# A helical minibinder on ribosomal protein uS5

The starting design is an 80-residue minibinder that lays two helices against small ribosomal subunit protein uS5 from Bacteroides thetaiotaomicron. All structures and effects on binding described here come from computation, with no experimental measurement behind them.

Target: MAGVNNRVKVTNDIELKDRLVAINRVTKVTKGGRTFSFSAIVVVGNEEGIIGWGLGKAGEVTAAIAKGVESAKKNLVKVPVLKGTVPHEQSAKFGGAEVFIKPASHGTGVVAGGAMRAVLESVGITDVLAKSKGSSNPHNLVKATIEALSEMRDARMIAQNRGISVEKVFRG

Starting design: QEEEIEEEVEWLYRLLESIEREIRNAKRDDFNRRMYKGIIEYIRERLKKEFEKFSRKDMRKLLELFEKVIEAFEKKYFRR

Backbone model:
Amino acid sequence: MAGVNNRVKVTNDIELKDRLVAINRVTKVTKGGRTFSFSAIVVVGNEEGIIGWGLGKAGEVTAAIAKGVESAKKNLVKVPVLKGTVPHEQSAKFGGAEVFIKPASHGTGVVAGGAMRAVLESVGITDVLAKSKGSSNPHNLVKATIEALSEMRDARMIAQNRGISVEKVFRG
Amino acid sequence: QEEEIEEEVEWLYRLLESIEREIRNAKRDDFNRRMYKGIIEYIRERLKKEFEKFSRKDMRKLLELFEKVIEAFEKKYFRR
């Protein structure tokens, strides 16, 4: 339920930047035997709490990336980023991957493996401690990371989930 | 298992050759430069992680192809 309430539509004011996470093989069985094509896992983000991921497949690498970017733009969520870090510790699992994300002080930097780093930097986090265990599959890592971020809570997300004005929550 | 490694090596050869061709034919703009730089860094990290997975012969050829990709990228997007 939390992930559904975080969904964001692309607007003219959202400046998204894309980042390549991984390129994987795709083997096609055709009349002539096997052919190779490419899949690309991409994250897009505005560095201000908006993040999405996408998967594209094509016969050329750049076409696969472009399809991934288009898919990612249709899959945006808003997650809590507080002063360059996250509000609290969170873990999540997807497939065989389990991720752990922990707030960090200013100056720490993004301490994360490649797939997790791509998500964290794209969403605008500048200071965080992150690690994973289990699967190192980039697809699972990206999804687990975004799931963990989506499960985090702050006052604005609590108000939106209950249909209450953020101003009411803060004015107390 | 041996067949999966051979297929992955063959696919990596084709990946590197495809990227080299794409760079040679690409427009010289900031979008493409950033995209290909990202691809190159991804491949660099992948080859580093998989150094011991492949035979020395296969790894040597992969590195030679990767060098050609880097050379094409530098020629396209940097002055020499």
């Amino acid at each position: 339920m939390a992930g559904v309430n975080n969904r964001v539509k692309v607007t003219n004011d959202i400046e998204l930047k894309d980042r390549l996470v991984a390129i994987n093989r795709v083997t096609k069985v055709t009349k002539g035997g096997r052919t190779f094509s490419f899949s690309a896992i991409v994250v897009v983000g505005n560095e201000e709490g908006i993040i999405g991921w996408g998967l594209g497949k094509a016969g050329e690498v750049t076409a696969a990336i472009a399809k991934g970017v288009e898919s990612a733009k249709k899959n945006l969520v808003k997650v809590p980023v507080l002063k360059g870090t996250v509000p609290h510790e969170q873990s999540a699992k997807f497939g065989g991957a389990e991720v752990f994300i922990k707030p960090a002080s200013h100056g720490t930097g993004v301490v994360a493996g490649g797939a997790m780093r791509a998500v964290l930097e794209s969403v605008g986090i500048t200071d965080v401690l992150a690690k994973s265990k289990g699967s190192s599959n980039p697809h699972n890592l990206v999804k687990a990371t975004i799931e963990a971020l989506s499960e985090m809570r702050d006052a604005r997300m609590i108000a939106q989930n209950r249909g209450i004005s953020v101003e009411k929550v803060f004015r107390g | 298992q041996e067949e999966e490694i051979e297929e992955e090596v063959e696919w990596l050869y084709r990946l590197l050759e495809s990227i080299e061709r794409e760079i040679r034919n690409a427009k010289r703009d900031d979008f493409n430069r950033r995209m290909y730089k990202g691809i190159i860094e991804y491949i660099r990290e992948r080859l580093k992680k998989e150094f011991e997975k492949f035979s020395r012969k296969d790894m040597r050829k992969l590195l030679e192809l990767f060098e050609k990709v880097i050379e094409a990228f530098e020629k396209k997007y940097f002055r020499r």

On binder helix 1, W11 lies across target I23, N24, R25, F36 and F38, while binder E22 hydrogen-bonds to the start of a target helix at V61 and T62. On helix 2, binder Y42 covers the target strand from L20 to I23. Each variant is built from and compared with the template, the best design so far.

## Contacts along both helices

Q: What follows from R to P at position 14 and E to Y at position 22, both in helix 1?

A: Predicted affinity is lower, and the variant cannot be placed reliably. In the template, binder R14 rests on target F36 and binder E22 bonds to target V61 and T62. Proline may disrupt the helix and tyrosine lacks the carboxylate, so either could be responsible.

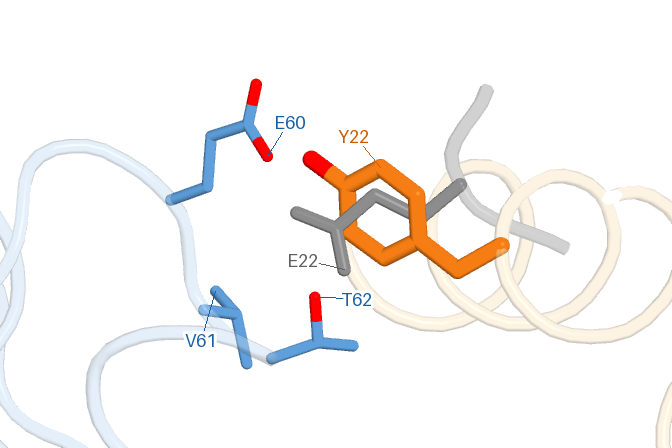
E to Y at position 22 near target E60, V61 and T62, with the old side chain gray, the new one orange and target residues blue. Dashes in these pictures mark polar contacts in a single prediction; the description keeps to bonds found in a majority of the models.

Q: What about E to K at position 4 with R to F at position 46?

A: The pair is predicted to be deleterious, with an uncertain binding geometry. Binder E4 only grazes target R25, while binder R46 donates a hydrogen bond to the target I23 backbone. A phenylalanine side chain cannot make that bond, though its share of the loss is unknown.

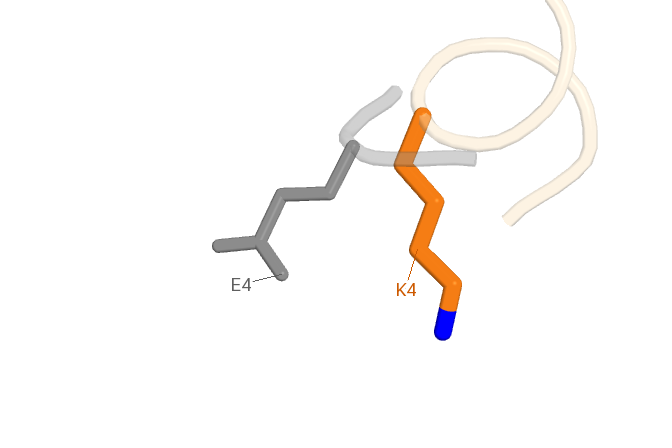
E to K at position 4, with the variant overlaid on the earlier pose and no target residue close enough to draw.

Q: How does R to V at position 14 fare alone?

A: It is expected to enhance affinity and enters the template. Valine lies against target F36 as arginine did, and binder E7 loses its salt bridge to target R34. These contacts do not explain the gain, although shedding a positive charge near target arginines might help.

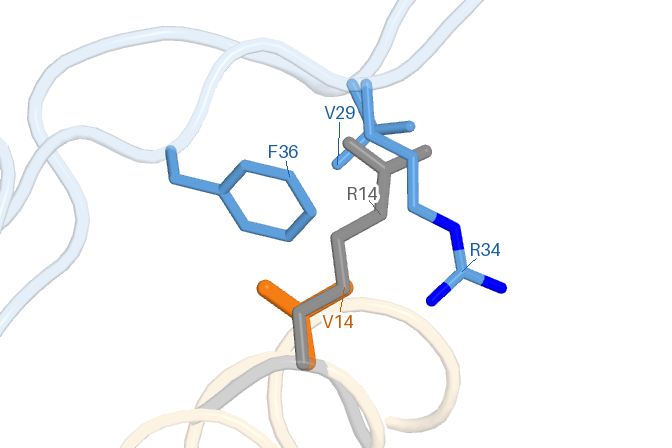
R to V at position 14, with target V29, R34 and F36.

Q: What does Y to F at position 42, in helix 2, do?

A: The modelled interaction gets weaker, so the template stands. Without the hydroxyl, the hydrogen bond to the target I23 backbone disappears. The ring keeps target L20 and I23 but leaves V21 and A22, suggesting that the hydroxyl helps seat it in this template.

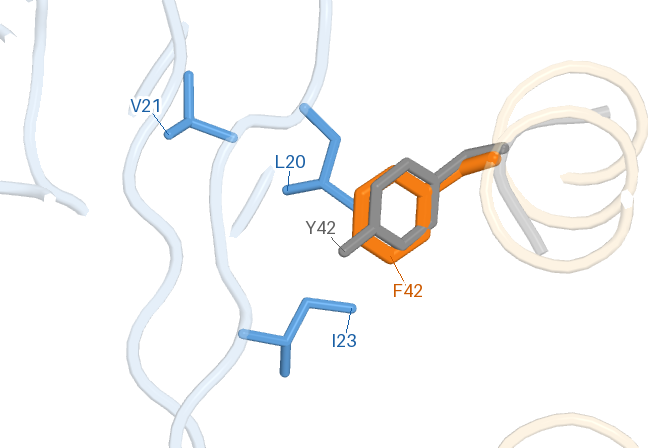
Y to F at position 42 beside target L20, V21 and I23, with the old binder overlaid on the new pose.

## The nonpolar surface around target L20 and F38

Q: What comes of G to I at position 38 with I to A at position 39?

A: This is a predicted gain, and both replacements are kept. Glycine hardly reaches target L20, whereas binder I38 packs against target D18, L20 and I65. Position 39 gives up its packing on I65, so moving the bulk along helix 2 plausibly improves the fit. Binder F31 and M35 now reach target A66, binder R34 pairs with target D18, and binder Y42 loses its hydrogen bond.

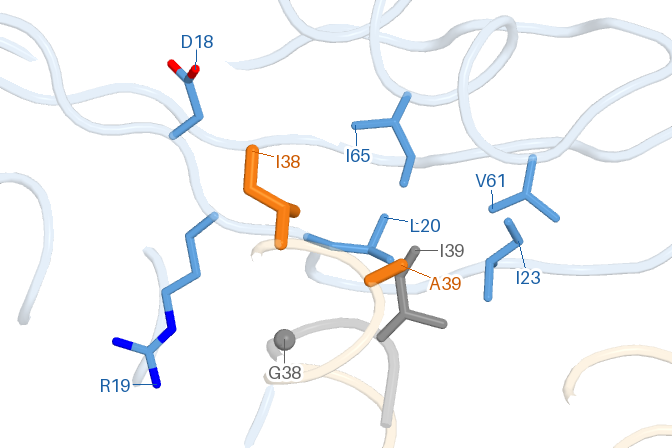
G to I at position 38 and I to A at position 39, with target D18, R19, L20, I23, V61 and I65.

Q: How does helix 1 respond to L to V at position 15?

A: Predicted affinity is much lower. Leucine packs against target I23 and F38, while valine only brushes target F38 and V61. Binder W11 picks up I23, but valine seems too short to fill this nonpolar site.

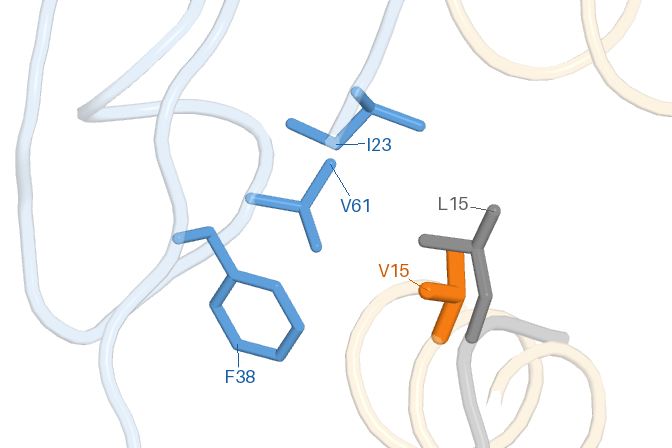
L to V at position 15, with target I23, F38 and V61.

Q: What happens with S to D at position 18 and M to L at position 35?

A: There is a large predicted loss, and no dependable pose emerges. In the template, binder S18 skims target F38 and binder M35 lies on target T62, I65 and A66. A charge beside the phenyl ring could be costly, but this pair cannot establish that.

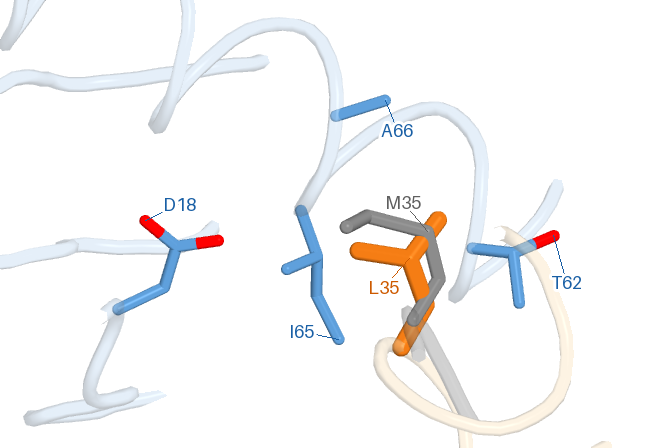
M to L at position 35, with target D18, T62, I65 and A66.

Q: And L to V at position 15 combined with Y to F at position 42?

A: The modelled interaction gets far weaker. Binder V15 holds target F38 but loses I23, and binder F42 loses target V21. The valine alone already gives a large predicted loss, so this says little about phenylalanine.

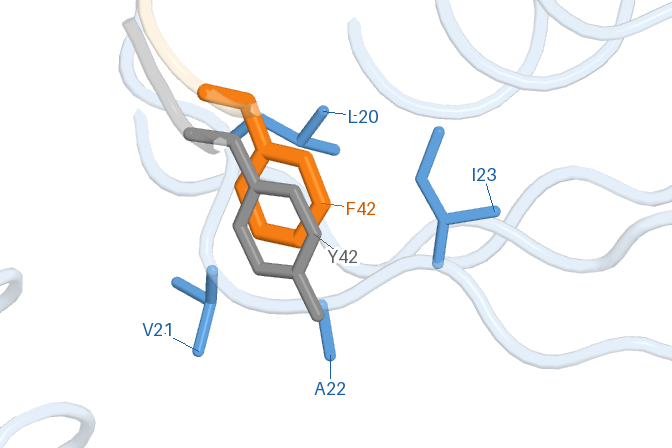
Y to F at position 42, with target L20, V21, A22 and I23.

Q: What is the effect of W to Q at position 11 with A to L at position 39?

A: Together they are expected to reduce affinity sharply. Tryptophan covers target N24, R25, F36 and F38, whereas glutamine scarcely meets R25. Binder L39 packs on target V61, but binder I19 loses that contact and binder E22 loses its bond to the target T62 backbone. The leucine may be crowding its neighbours.

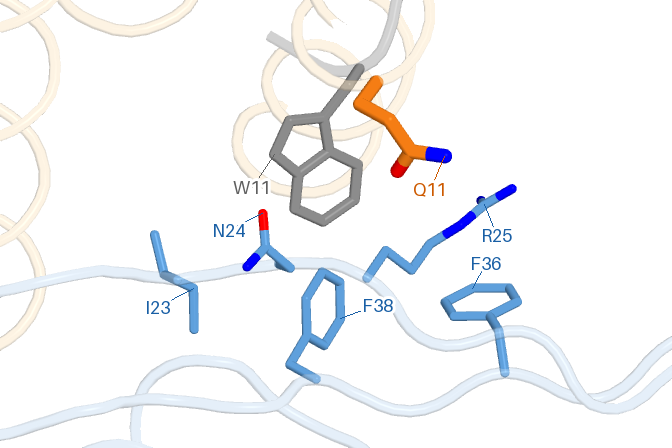
W to Q at position 11, with target I23, N24, R25, F36 and F38.

Q: How does Y to L at position 36 fare with Y to F at position 42?

A: Predicted affinity is higher, and both join the template. Binder L36 touches target T62 as tyrosine did, and binder F42 retains the whole target stretch from L20 to I23. Binder W11 gains a hydrogen bond to the target I23 backbone. The hydroxyl at 42 already lacks its bond to the target, which may explain why it is now dispensable.

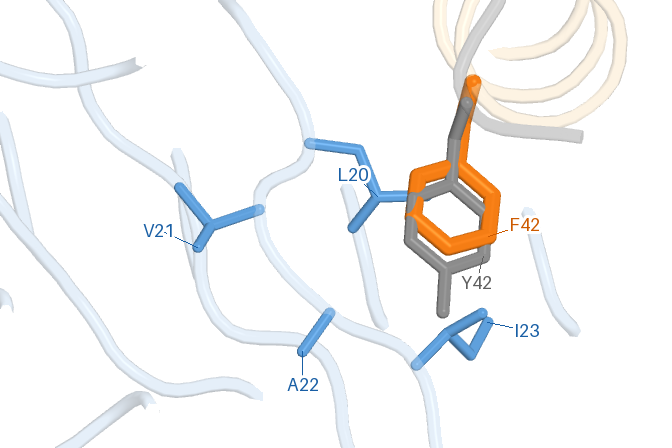
Y to F at position 42 against target L20, V21, A22 and I23.

## Polar contacts at target T62 and D18

Q: What results from E to L at position 22 with E to Q at position 45?

A: The pair is predicted to be strongly deleterious. Binder L22 still packs against target E60 and V61, but cannot hydrogen-bond to the V61 and T62 backbone or the T62 side chain. Binder Q45 drops a salt bridge to target R19. Removing the like charge near E60 apparently cannot offset these losses.

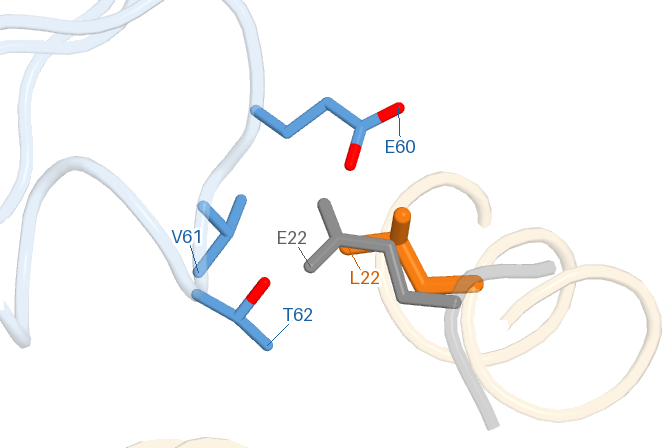
E to L at position 22, with target E60, V61 and T62.

Q: What about R to K at position 34 and F to I at position 42?

A: Predicted affinity falls steeply. Lysine does not sustain the arginine's salt bridge to target D18. Binder I42 reaches target L20 and V21 but not A22 or I23, and binder W11 loses its hydrogen bond. A flat ring probably spans this strand better, though both replacements may contribute.

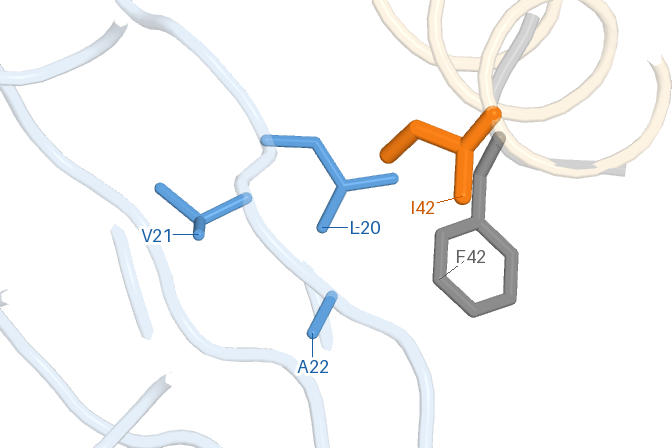
F to I at position 42 by target L20, V21 and A22, with the old binder overlaid on the new pose.

Q: Where do E to A at position 22 and L to N at position 36 lead?

A: They bring a large predicted loss. Alanine forfeits all the glutamate's hydrogen bonds. Binder N36 forms one to target T62, but this seems a poor substitute for a carboxylate capping the target helix, where backbone NH groups need acceptors.

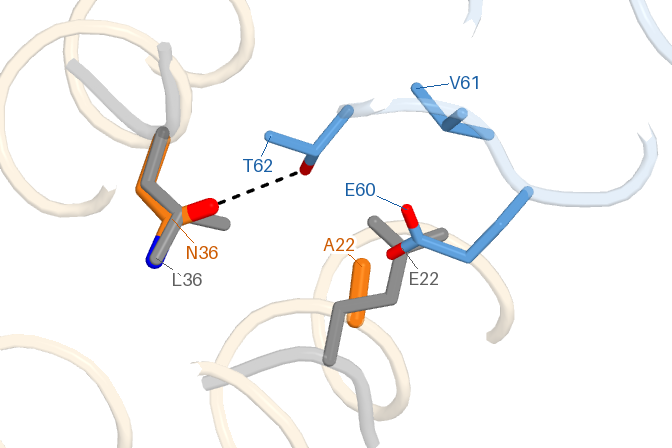
E to A at position 22 and L to N at position 36, with target E60, V61 and T62.

Q: How do R to H at position 34 and L to F at position 36 perform?

A: The modelled interaction gets weaker. Histidine trades the salt bridge to target D18 for a hydrogen bond, while phenylalanine keeps leucine's contact with target T62. Binder V14 also leaves target F36. The lost charge pairing is one possible cause.

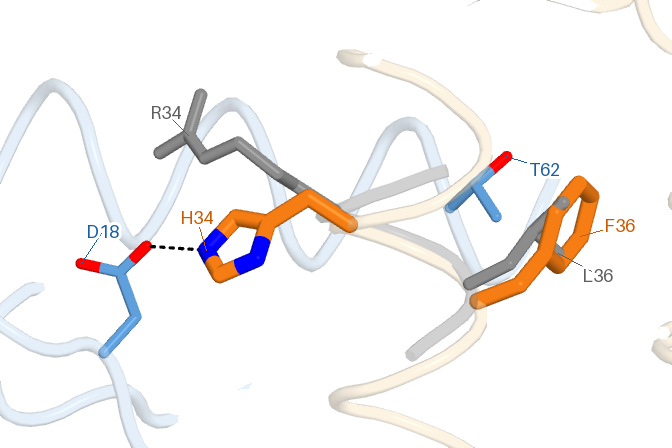
R to H at position 34 and L to F at position 36, with target D18 and T62.

## The target strand and the neighbouring helix

Q: What follows from W to N at position 11 with K to A at position 49?

A: The pair is expected to enhance affinity and is carried forward. Asparagine gives up much of tryptophan's packing, but keeps the bond to the target I23 backbone and adds one to target N24. Binder V14 shifts from target F36 to R25 and F38, and binder S18 also settles on F38. Position 49 loses only a faint contact with target G114. A small polar residue may let helix 1 sit closer, though neither replacement is tested alone.

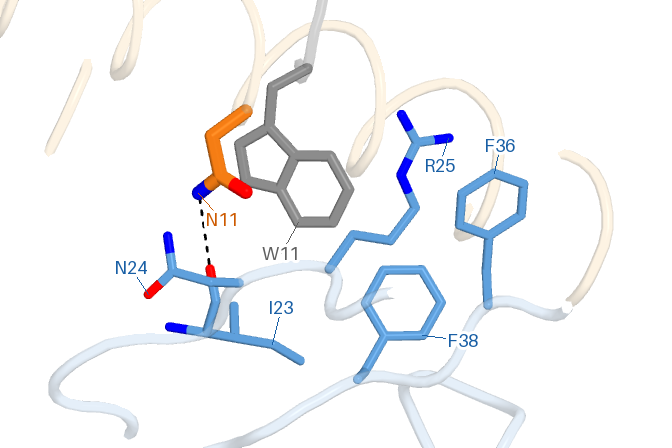
W to N at position 11, with target I23, N24, R25, F36 and F38.

Q: What do I to V at position 19 and M to L at position 35 do?

A: They are predicted to be about neutral, and the template is unchanged. Valine loosens the contact with target V61, while leucine preserves methionine's packing on target T62, I65 and A66. This tolerance points toward the aspartate at 18 in the earlier pairing, although the template differed then.

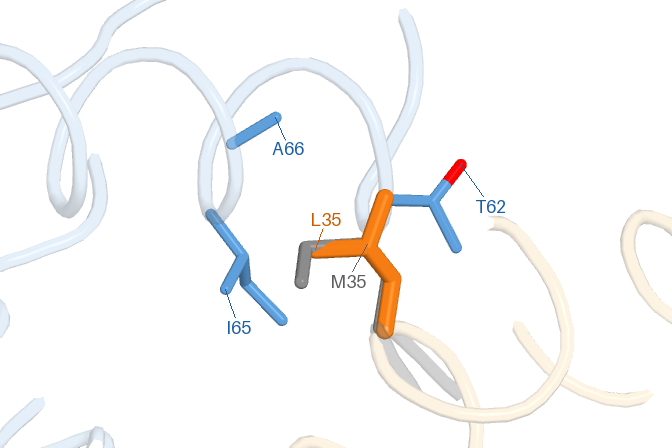
M to L at position 35 against target T62, I65 and A66.

Q: How does helix 2 take I to P at position 38 with R to M at position 46?

A: Predicted affinity is far lower. Proline gives up target D18 and I65, only grazes L20, and may distort the binder helix. Methionine loses arginine's marginal contact with target V21, and binder N11 loses its bond to the target I23 backbone while gaining one to target R25.

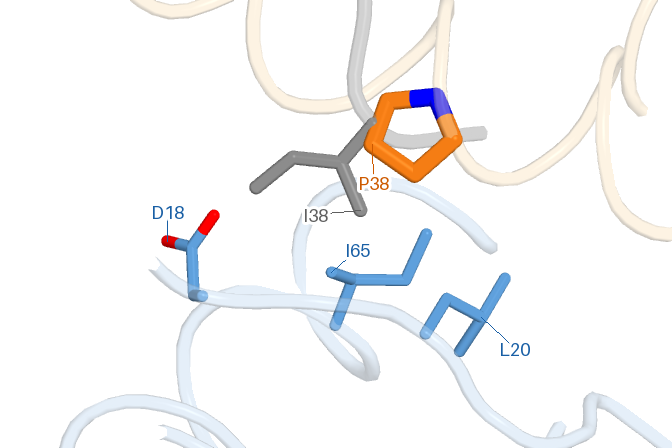
I to P at position 38, with target D18, L20 and I65.

## The whole interface

The best design is the template carrying N11, V14, L36, I38, A39, F42 and A49. Its modelled interface is confident, and its predicted affinity is far higher than that of the start.

Final design: QEEEIEEEVENLYVLLESIEREIRNAKRDDFNRRMLKIAIEFIRERLKAEFEKFSRKDMRKLLELFEKVIEAFEKKYFRR

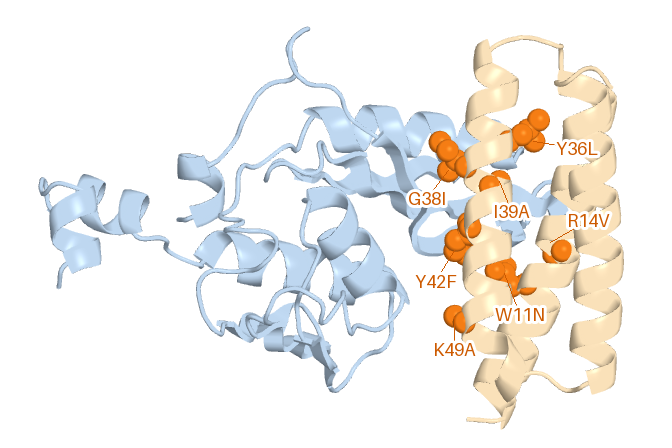
The final complex, with the target pale blue, the binder pale orange and side chains that differ from the start as orange spheres.

The predictions favor a nonpolar centre: binder L15 against target I23 and F38, binder I38 against target L20 and I65 with a small neighbour at 39, and an aromatic ring at 42 along the target strand. Valine suits binder position 14, and either methionine or leucine at 35 can cover the target helix.

Around this centre, they favor binder E22 capping target V61 and T62, and binder N11 bonding to target I23 and N24. Keeping binder E45, which pairs with target R19, and binder R34 also looks prudent. They disfavor valine at 15 and, on evidence from paired replacements only, proline in the helices, aspartate at 18, isoleucine at 42 and loss of the carboxylate at 22.